Substitutions in a nanobody against a ChsH2 OB-fold protein

The target is the ChsH2 C-terminal OB-fold domain-containing protein from Desulfotruncus arcticus: MNYLTCLKCEKCGKINMLPAIHCRNCGYGQLNEINFSEGALYSYTKIHVPPDGWNSTTPYIVGVIELEKGSLVSALYSGEKDALTVGNRVNLMLKDERLFFW

The starting binder is a nanobody, numbered sequentially along its chain: QVQLVESGGGLVQAGGSLRLSCAASGRTSDILVMAWFRQAPGKEREFVAAVTVPGPTLYADSVKGRFTISRDNAKNTVFLQMNSLKPEDTAVYYCAADSGPNLGRKPEDYDYWGQGTQVTVSS

The predicted pose of the binder on its target:
Amino acid sequence: MNYLTCLKCEKCGKINMLPAIHCRNCGYGQLNEINFSEGALYSYTKIHVPPDGWNSTTPYIVGVIELEKGSLVSALYSGEKDALTVGNRVNLMLKDERLFFW
Amino acid sequence: QVQLVESGGGLVQAGGSLRLSCAASGRTSDILVMAWFRQAPGKEREFVAAVTVPGPTLYADSVKGRFTISRDNAKNTVFLQMNSLKPEDTAVYYCAADSGPNLGRKPEDYDYWGQGTQVTVSS
Repeated sequence: MNYLTCLKCEKCGKINMLPAIHCRNCGYGQLNEINFSEGALYSYTKIHVPPDGWNSTTPYIVGVIELEKGSLVSALYSGEKDALTVGNRVNLMLKDERLFFW
Repeated sequence: QVQLVESGGGLVQAGGSLRLSCAASGRTSDILVMAWFRQAPGKEREFVAAVTVPGPTLYADSVKGRFTISRDNAKNTVFLQMNSLKPEDTAVYYCAADSGPNLGRKPEDYDYWGQGTQVTVSS
């Protein structure tokens, strides 16, 4: 399955990334699995890597995706260049331990 | 360190179909996007279709509805199913690949290229 699996704190509701034993927000010790396959595009940054002898000079985009209000994750954009709109619903997929959105 | 080899080109009558294949070898774990471009004599290389995993597929307007790009789940092989071929589709078709995840429509968006395979559509 390609969902992003996270841990939701039973006490404060904050979403924690795996692995976690205690909530990073409040320290509570009861965290429940929750899965995400989409979110809202909160912001993004285009990253330019200058050529220095490497063969890849293509800029890439890292987006900040809101899973639930106040819970944000970073992901790599895998959609068409220049097709991003802040606020839009986006797909999320975990592939080979990297999180992608589009 | 990635090599791309196209196959499946040939001569076909207008209205016919062809299926192109592109096999990637070498450090293929670095490949996220694969695409097809084509170049007719005296023209610039133009985008045909692209696919990434995960992510959407893209098509040039001139082939949308007629061509289908797909990628083998065993990975490292991309296909282009070309239906309803027209004489205007005659070109050398190139496989391209990139390690970045974004889908690009320009040749400079892709770092790796194959040698090309000729497709000729007669009327």

All structures and binding outcomes here come from computation rather than experiment.

In the first round, tyrosine in place of Asp111 shifts predicted binding favorably. The aspartate, in CDR3, rests against target Ser56, whereas the tyrosine lies against target Asn55 and Thr57. Binder Asp98 and Ser99 also gain contacts with this target loop, though binder Pro101 leaves target Tyr77. A broad ring probably covers the loop better than a short carboxylate, and the tyrosine is carried forward.

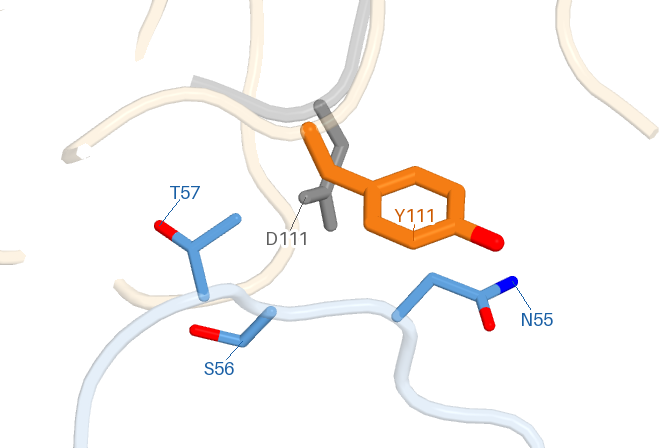
Tyrosine in place of Asp111 beside target Asn55, Ser56 and Thr57, with the old side chain gray, the new one orange and the target blue. Here and below, any dashes link polar atoms that lie close in one sampled model; the discussion ignores those that don't recur across predictions.

Asparagine in place of Asp30 is evaluated next, and the computed call is neutral. This CDR1 position goes from grazing target Gly53 to leaning on target Trp54, which apparently adds little. The aspartate stays.

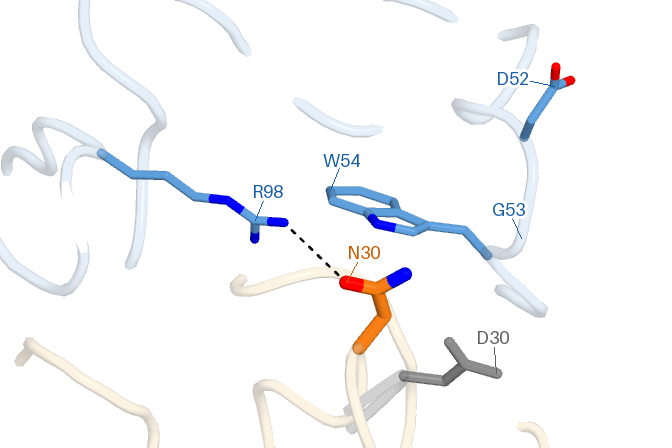
Asparagine in place of Asp30, near target Gly53 and Trp54.

Putting threonine in place of Pro54 should make binding no different. The CDR2 proline sits among target Met93, Lys95, Phe100 and Trp102, its backbone hydrogen bonded to target Ser78. Threonine also bonds to Ser78 and keeps all those neighbors except Lys95, while binder Pro56 loses target Gly79. Either compact residue seems to suit this largely hydrophobic patch, and proline is retained.

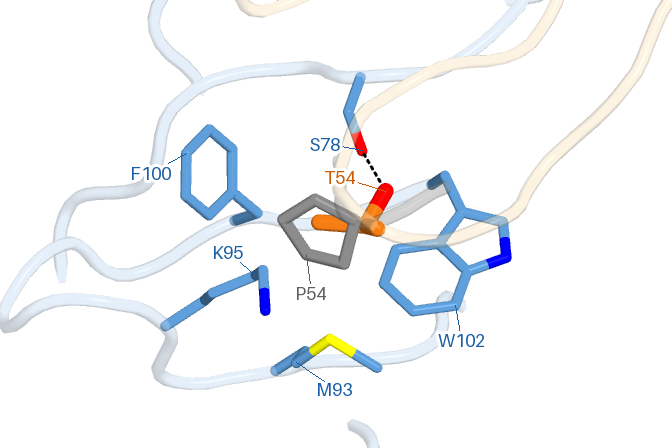
Threonine in place of Pro54, with target Ser78, Met93, Lys95, Phe100 and Trp102.

Proline in place of Gly100 seems favorable to modelled binding. The CDR3 glycine only brushes target Trp54 and Ser56, but the proline ring settles against both and against target Tyr60. Binder Asp30 and Tyr111 gain packing too, while binder Asp98 and Ser99 each give up a hydrogen bond to the target backbone. Added nonpolar surface, and perhaps a stiffer CDR3, may outweigh those losses. This becomes the best design so far.

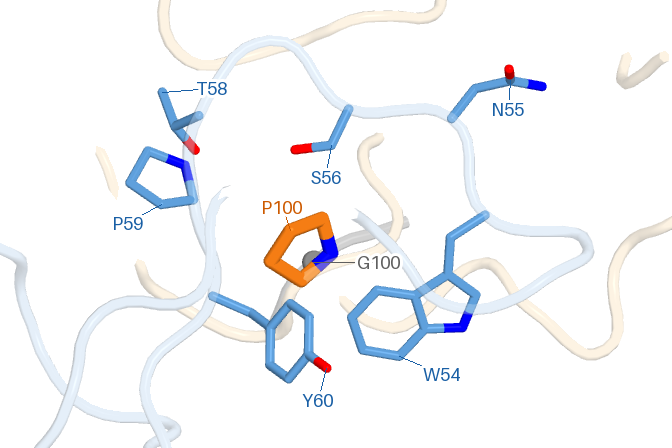
Proline in place of Gly100, with target Trp54, Ser56 and Tyr60.

The variant with leucine in place of Asn102 is predicted to perform on par with the best design so far. This CDR3 position loses a hydrogen bond to the backbone of target Pro59, keeps touching Lys81, and picks up target Thr58, Ile61 and Tyr77. Trading a polar bond for packing looks like an even exchange, and the leucine is not adopted.

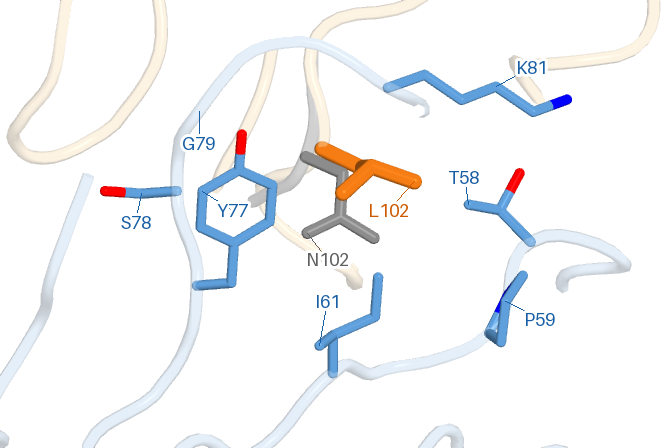
Leucine in place of Asn102, among target Thr58, Pro59, Ile61, Tyr77 and Lys81.

Asparagine in place of Asp30, now tried with binder Pro100 present, leaves predicted binding where it was. Both side chains lie against target Gly53 and Trp54, and the amide adds a hydrogen bond to the Gly53 backbone. That bond may merely replace one to water. The aspartate again stays.

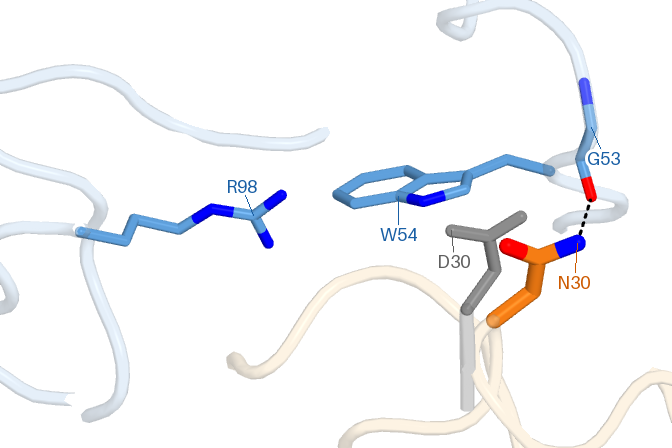
Asparagine in place of Asp30, beside target Gly53, Trp54 and Arg98.

Round seven evaluates valine in place of Ser99, leucine in place of Arg105 and valine in place of Tyr111, and the computed call is unfavorable. All are in CDR3. Val99 touches target Pro51 as well as Trp54 but lacks the serine's hydrogen bond to the Asn55 backbone. Leu105 hardly reaches target Glu80, the arginine's salt-bridge partner. Val111 keeps target Asn55 and Ser56 but loses Thr57. The cost cannot be assigned to any one substitution, and none is kept.

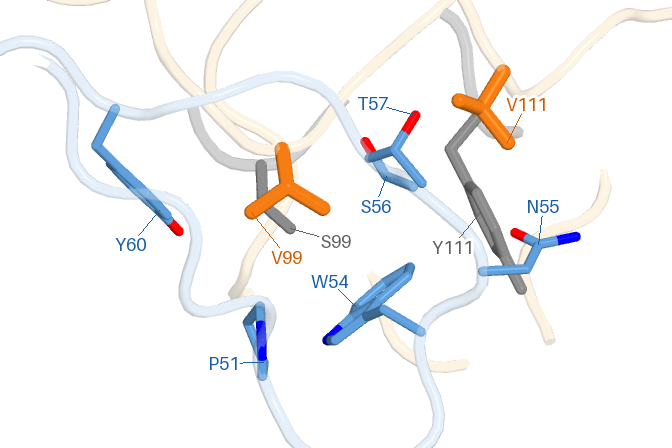
Valines in place of Ser99 and Tyr111, with target Pro51, Trp54, Asn55, Ser56 and Thr57.

Asparagine in place of Ser29 is expected to make no difference to binding. Neither residue at this CDR1 position makes lasting contact with the target, which probably explains the indifference. The serine remains.

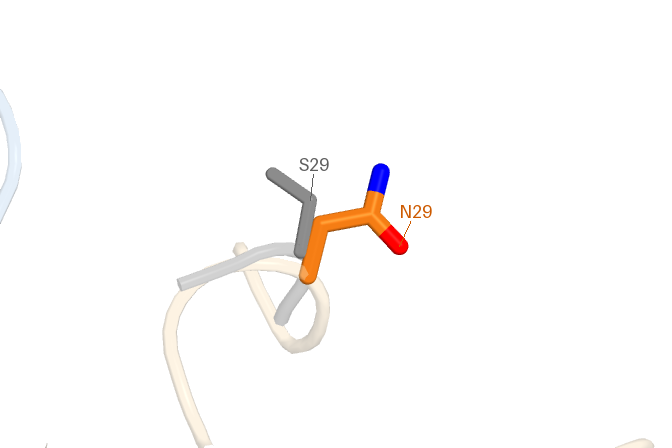
Asparagine in place of Ser29, with no target residue near enough to draw.

Together, asparagine in place of Asp30, asparagine in place of Thr52 and arginine in place of Leu58 seem strongly unfavorable to predicted binding. Asn30 again bonds to the backbone of target Gly53. In CDR2, Asn52 swaps packing against target Ser78 for a bond to its backbone, and Arg58 adds a salt bridge to target Glu80 and a bond to the Gly79 backbone. Binder Ser99, meanwhile, loses its hold on target Trp54 and Asn55. The contacts do not readily explain so large a drop, and the set is discarded.

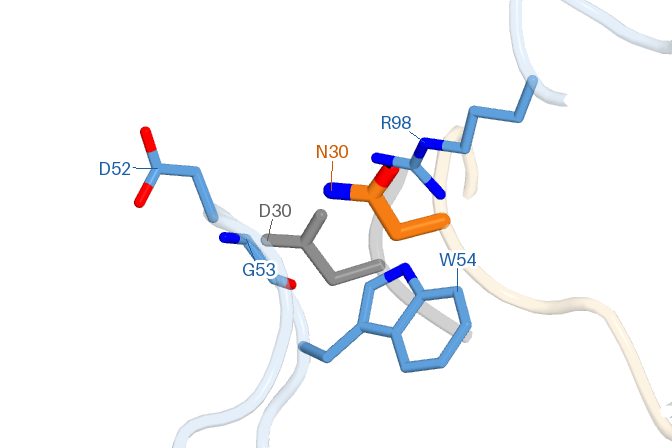
Asparagine in place of Asp30, with target Asp52, Gly53, Trp54 and Arg98.

With alanine in place of Leu32, the binder is computed to match the best design so far. The CDR1 leucine rests on target Trp54, and alanine falls short of it. That contact appears dispensable, perhaps because other binder residues also cover the tryptophan. The leucine is retained.

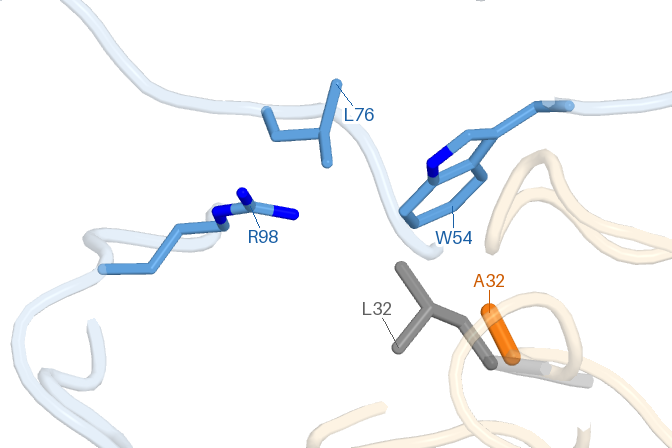
Alanine in place of Leu32, near target Trp54, Leu76 and Arg98.

Asparagine in place of Leu58, threonine in place of Ser99 and leucine in place of Pro101 shift predicted binding sharply for the worse. Beforehand, Leu58 lies against target Glu80, Ser99 engages target Trp54 and Asn55, and Pro101 fits against target Leu76, Ser78 and Phe100. The variant cannot be placed reliably on the target, so its contacts are unknown. Losing the proline might disturb the shape of CDR3, but the effects are not separable, and all three are dropped.

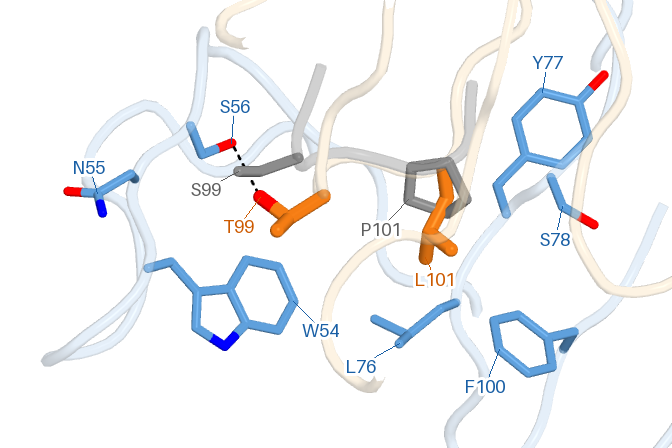
Leucine in place of Pro101 and threonine in place of Ser99, with target Trp54, Asn55, Leu76, Ser78 and Phe100.

Glycine in place of Asp109 is evaluated in round twelve, and the prediction is strongly unfavorable. This CDR3 aspartate lies against target Lys81 and forms a salt bridge with it, while its backbone bonds to target Thr57. With glycine, no trustworthy arrangement of the complex emerges. Removing the side chain altogether may leave the loop too flexible, and the aspartate stays.

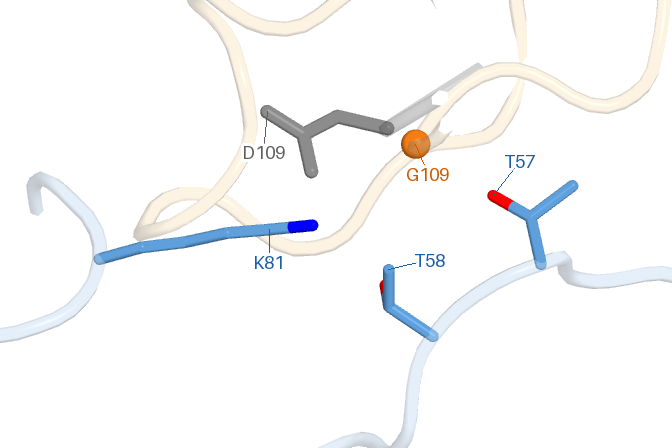
Glycine in place of Asp109, with the variant laid onto the earlier design's pose beside target Thr57, Thr58 and Lys81.

Asparagine in place of Thr52, on its own, is expected to make binding weaker. As in round nine, it gains a hydrogen bond to the backbone of target Ser78 but loses the threonine's packing there. A close fit by a small side chain seems to matter more than the bond, and this may account for part of that earlier drop. The substitution is not kept.

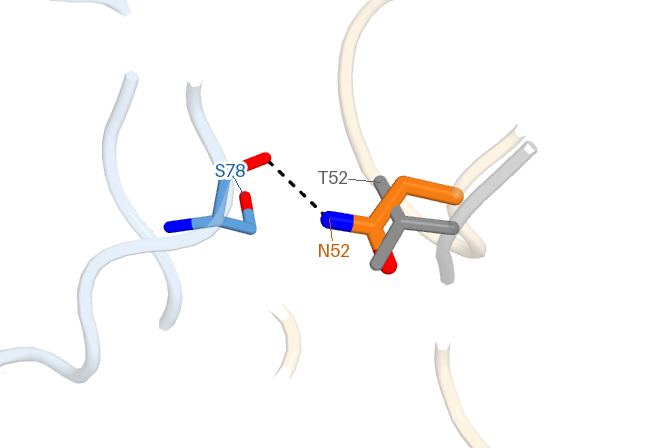
Asparagine in place of Thr52, next to target Ser78.

Tyrosine in place of Asp109 seems inconsequential for modelled binding. The ring still lies against target Lys81, although the salt bridge and the backbone bond to target Thr57 are gone. Set beside the glycine result, this suggests that having a side chain here matters more than having a charge. The design keeps its aspartate.

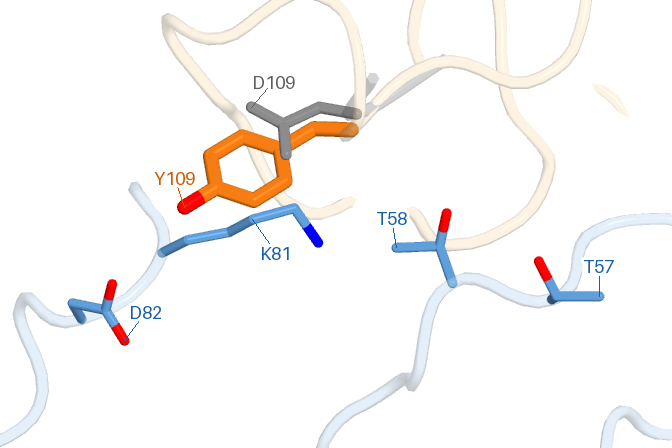
Tyrosine in place of Asp109, with target Thr57, Thr58, Lys81 and Asp82.

The variant with phenylalanine in place of Val53 is predicted to do about as well as the best design so far. The CDR2 valine skims target Phe100, and the larger ring only skims target Lys95. The extra bulk apparently finds no pocket to fill, and valine remains.

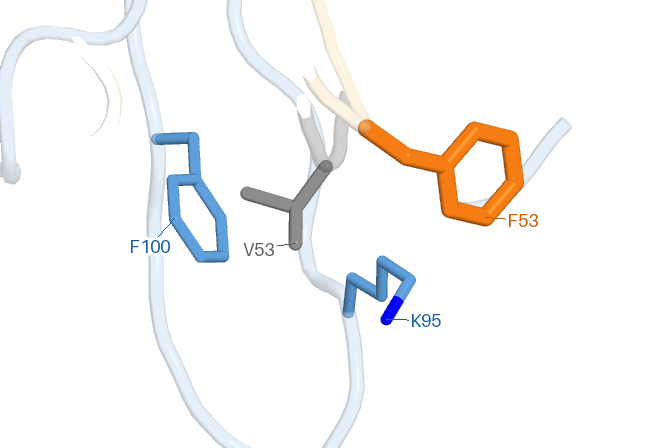
Phenylalanine in place of Val53, near target Lys95 and Phe100.

Proline in place of Leu58 leaves computed binding essentially unchanged. Both residues rest against target Glu80, and the surrounding gains and losses, such as binder Leu103 moving its packing from target Gly79 to Glu80, seem to cancel. The leucine stays.

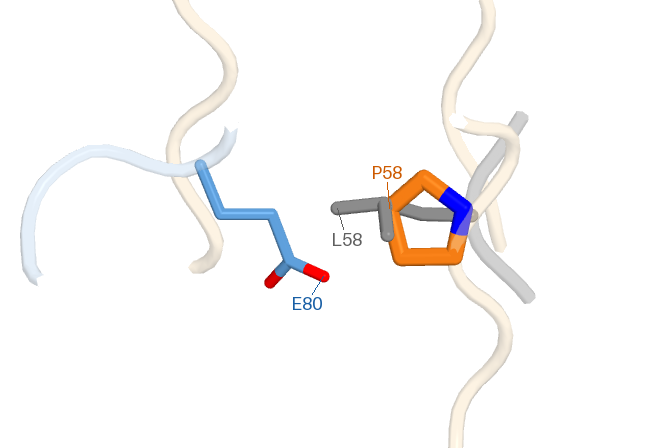
Proline in place of Leu58, beside target Glu80.

Threonine in place of Gly55 is evaluated next, and the predicted effect is neutral. The CDR2 glycine has only glancing contact with target Ser78 and Trp102, whereas threonine reaches target Met93. The backbone hydrogen bond to Ser78 passes from binder Pro54 to Val53, so the loop appears to adjust without net benefit. Glycine is retained.

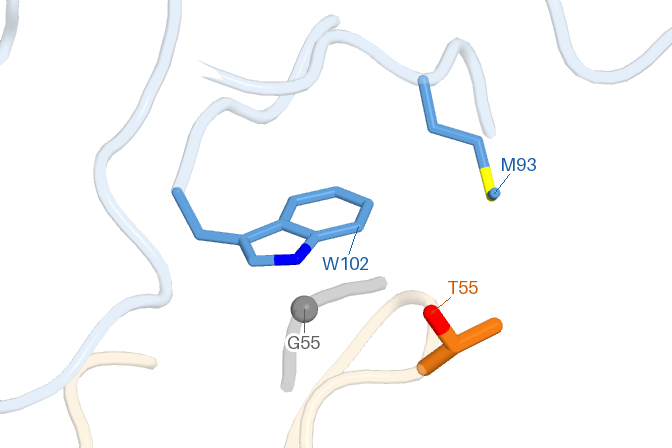
Threonine in place of Gly55, with the old binder laid onto the new pose near target Met93 and Trp102.

Combining serine in place of Thr52, threonine in place of Pro54 and leucine in place of Asn102 is expected to make binding tighter. Ser52 bonds to the backbone of target Ser78 and, unlike asparagine, keeps the packing. Thr54 both bonds to and presses against Ser78, and holds target Met93, Phe100 and Trp102 while releasing Lys95. Leu102 leaves target Pro59 and Lys81 for Tyr77. The gain comes despite loss of the salt bridge from binder Arg105 to target Glu80. Thr54 and Leu102 were each neutral alone and Ser52 is untested alone, so the credit belongs to the set, which is kept.

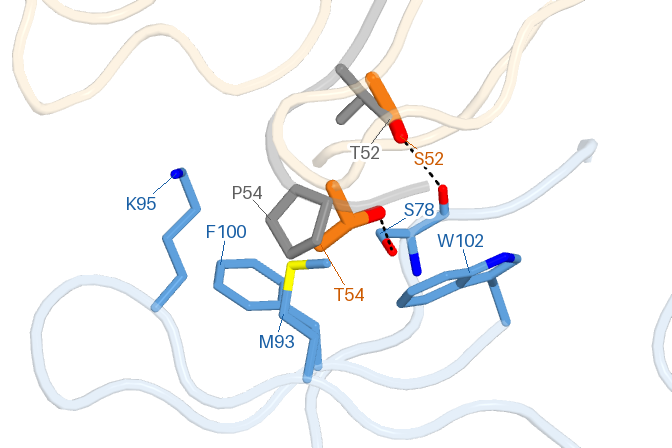
Threonine in place of Pro54 and serine in place of Thr52, with target Ser78, Met93, Lys95, Phe100 and Trp102.

The best design overall carries Ser52, Thr54, Pro100, Leu102 and Tyr111, and is predicted to bind far better than the start: QVQLVESGGGLVQAGGSLRLSCAASGRTSDILVMAWFRQAPGKEREFVAAVSVTGPTLYADSVKGRFTISRDNAKNTVFLQMNSLKPEDTAVYYCAADSPPLLGRKPEDYYYWGQGTQVTVSS

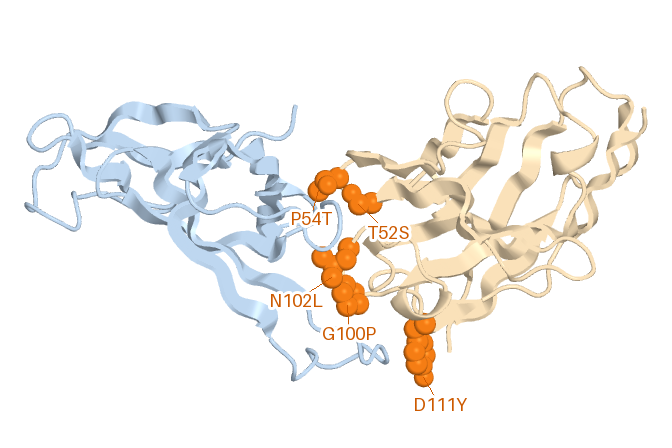
The whole final complex, with the target pale blue, the binder pale orange and the side chains that differ from the start as orange spheres.

For this target, the predictions favor an interface carried by CDR3 and CDR2. The clearest gains come from covering the target stretch from Trp54 to Tyr60, with proline at binder position 100 and tyrosine at 111. Nearby, binder Pro101 sits against target Leu76, Ser78 and Phe100, Leu102 meets target Tyr77, and the backbone of Leu103 pairs with target Gly79 and Lys81. Binder position 109 appears to need a side chain that can lie against Lys81, and either aspartate or tyrosine serves. In CDR2, the favored combination has small hydroxyl-bearing residues at 52 and 54 around target Ser78, with 54 also covering target Met93, Phe100 and Trp102.

The predictions argue against glycine at binder position 109 and asparagine at 52. They also disfavor the combined substitutions tried at 99, 105 and 111, at 30, 52 and 58, and at 58, 99 and 101. The single substitutions tried at 29, 30, 32, 53, 55 and 58 make little difference. An extra hydrogen bond or salt bridge is a poor guide here, and predicted binding seems to respond more to close packing by well-shaped loops.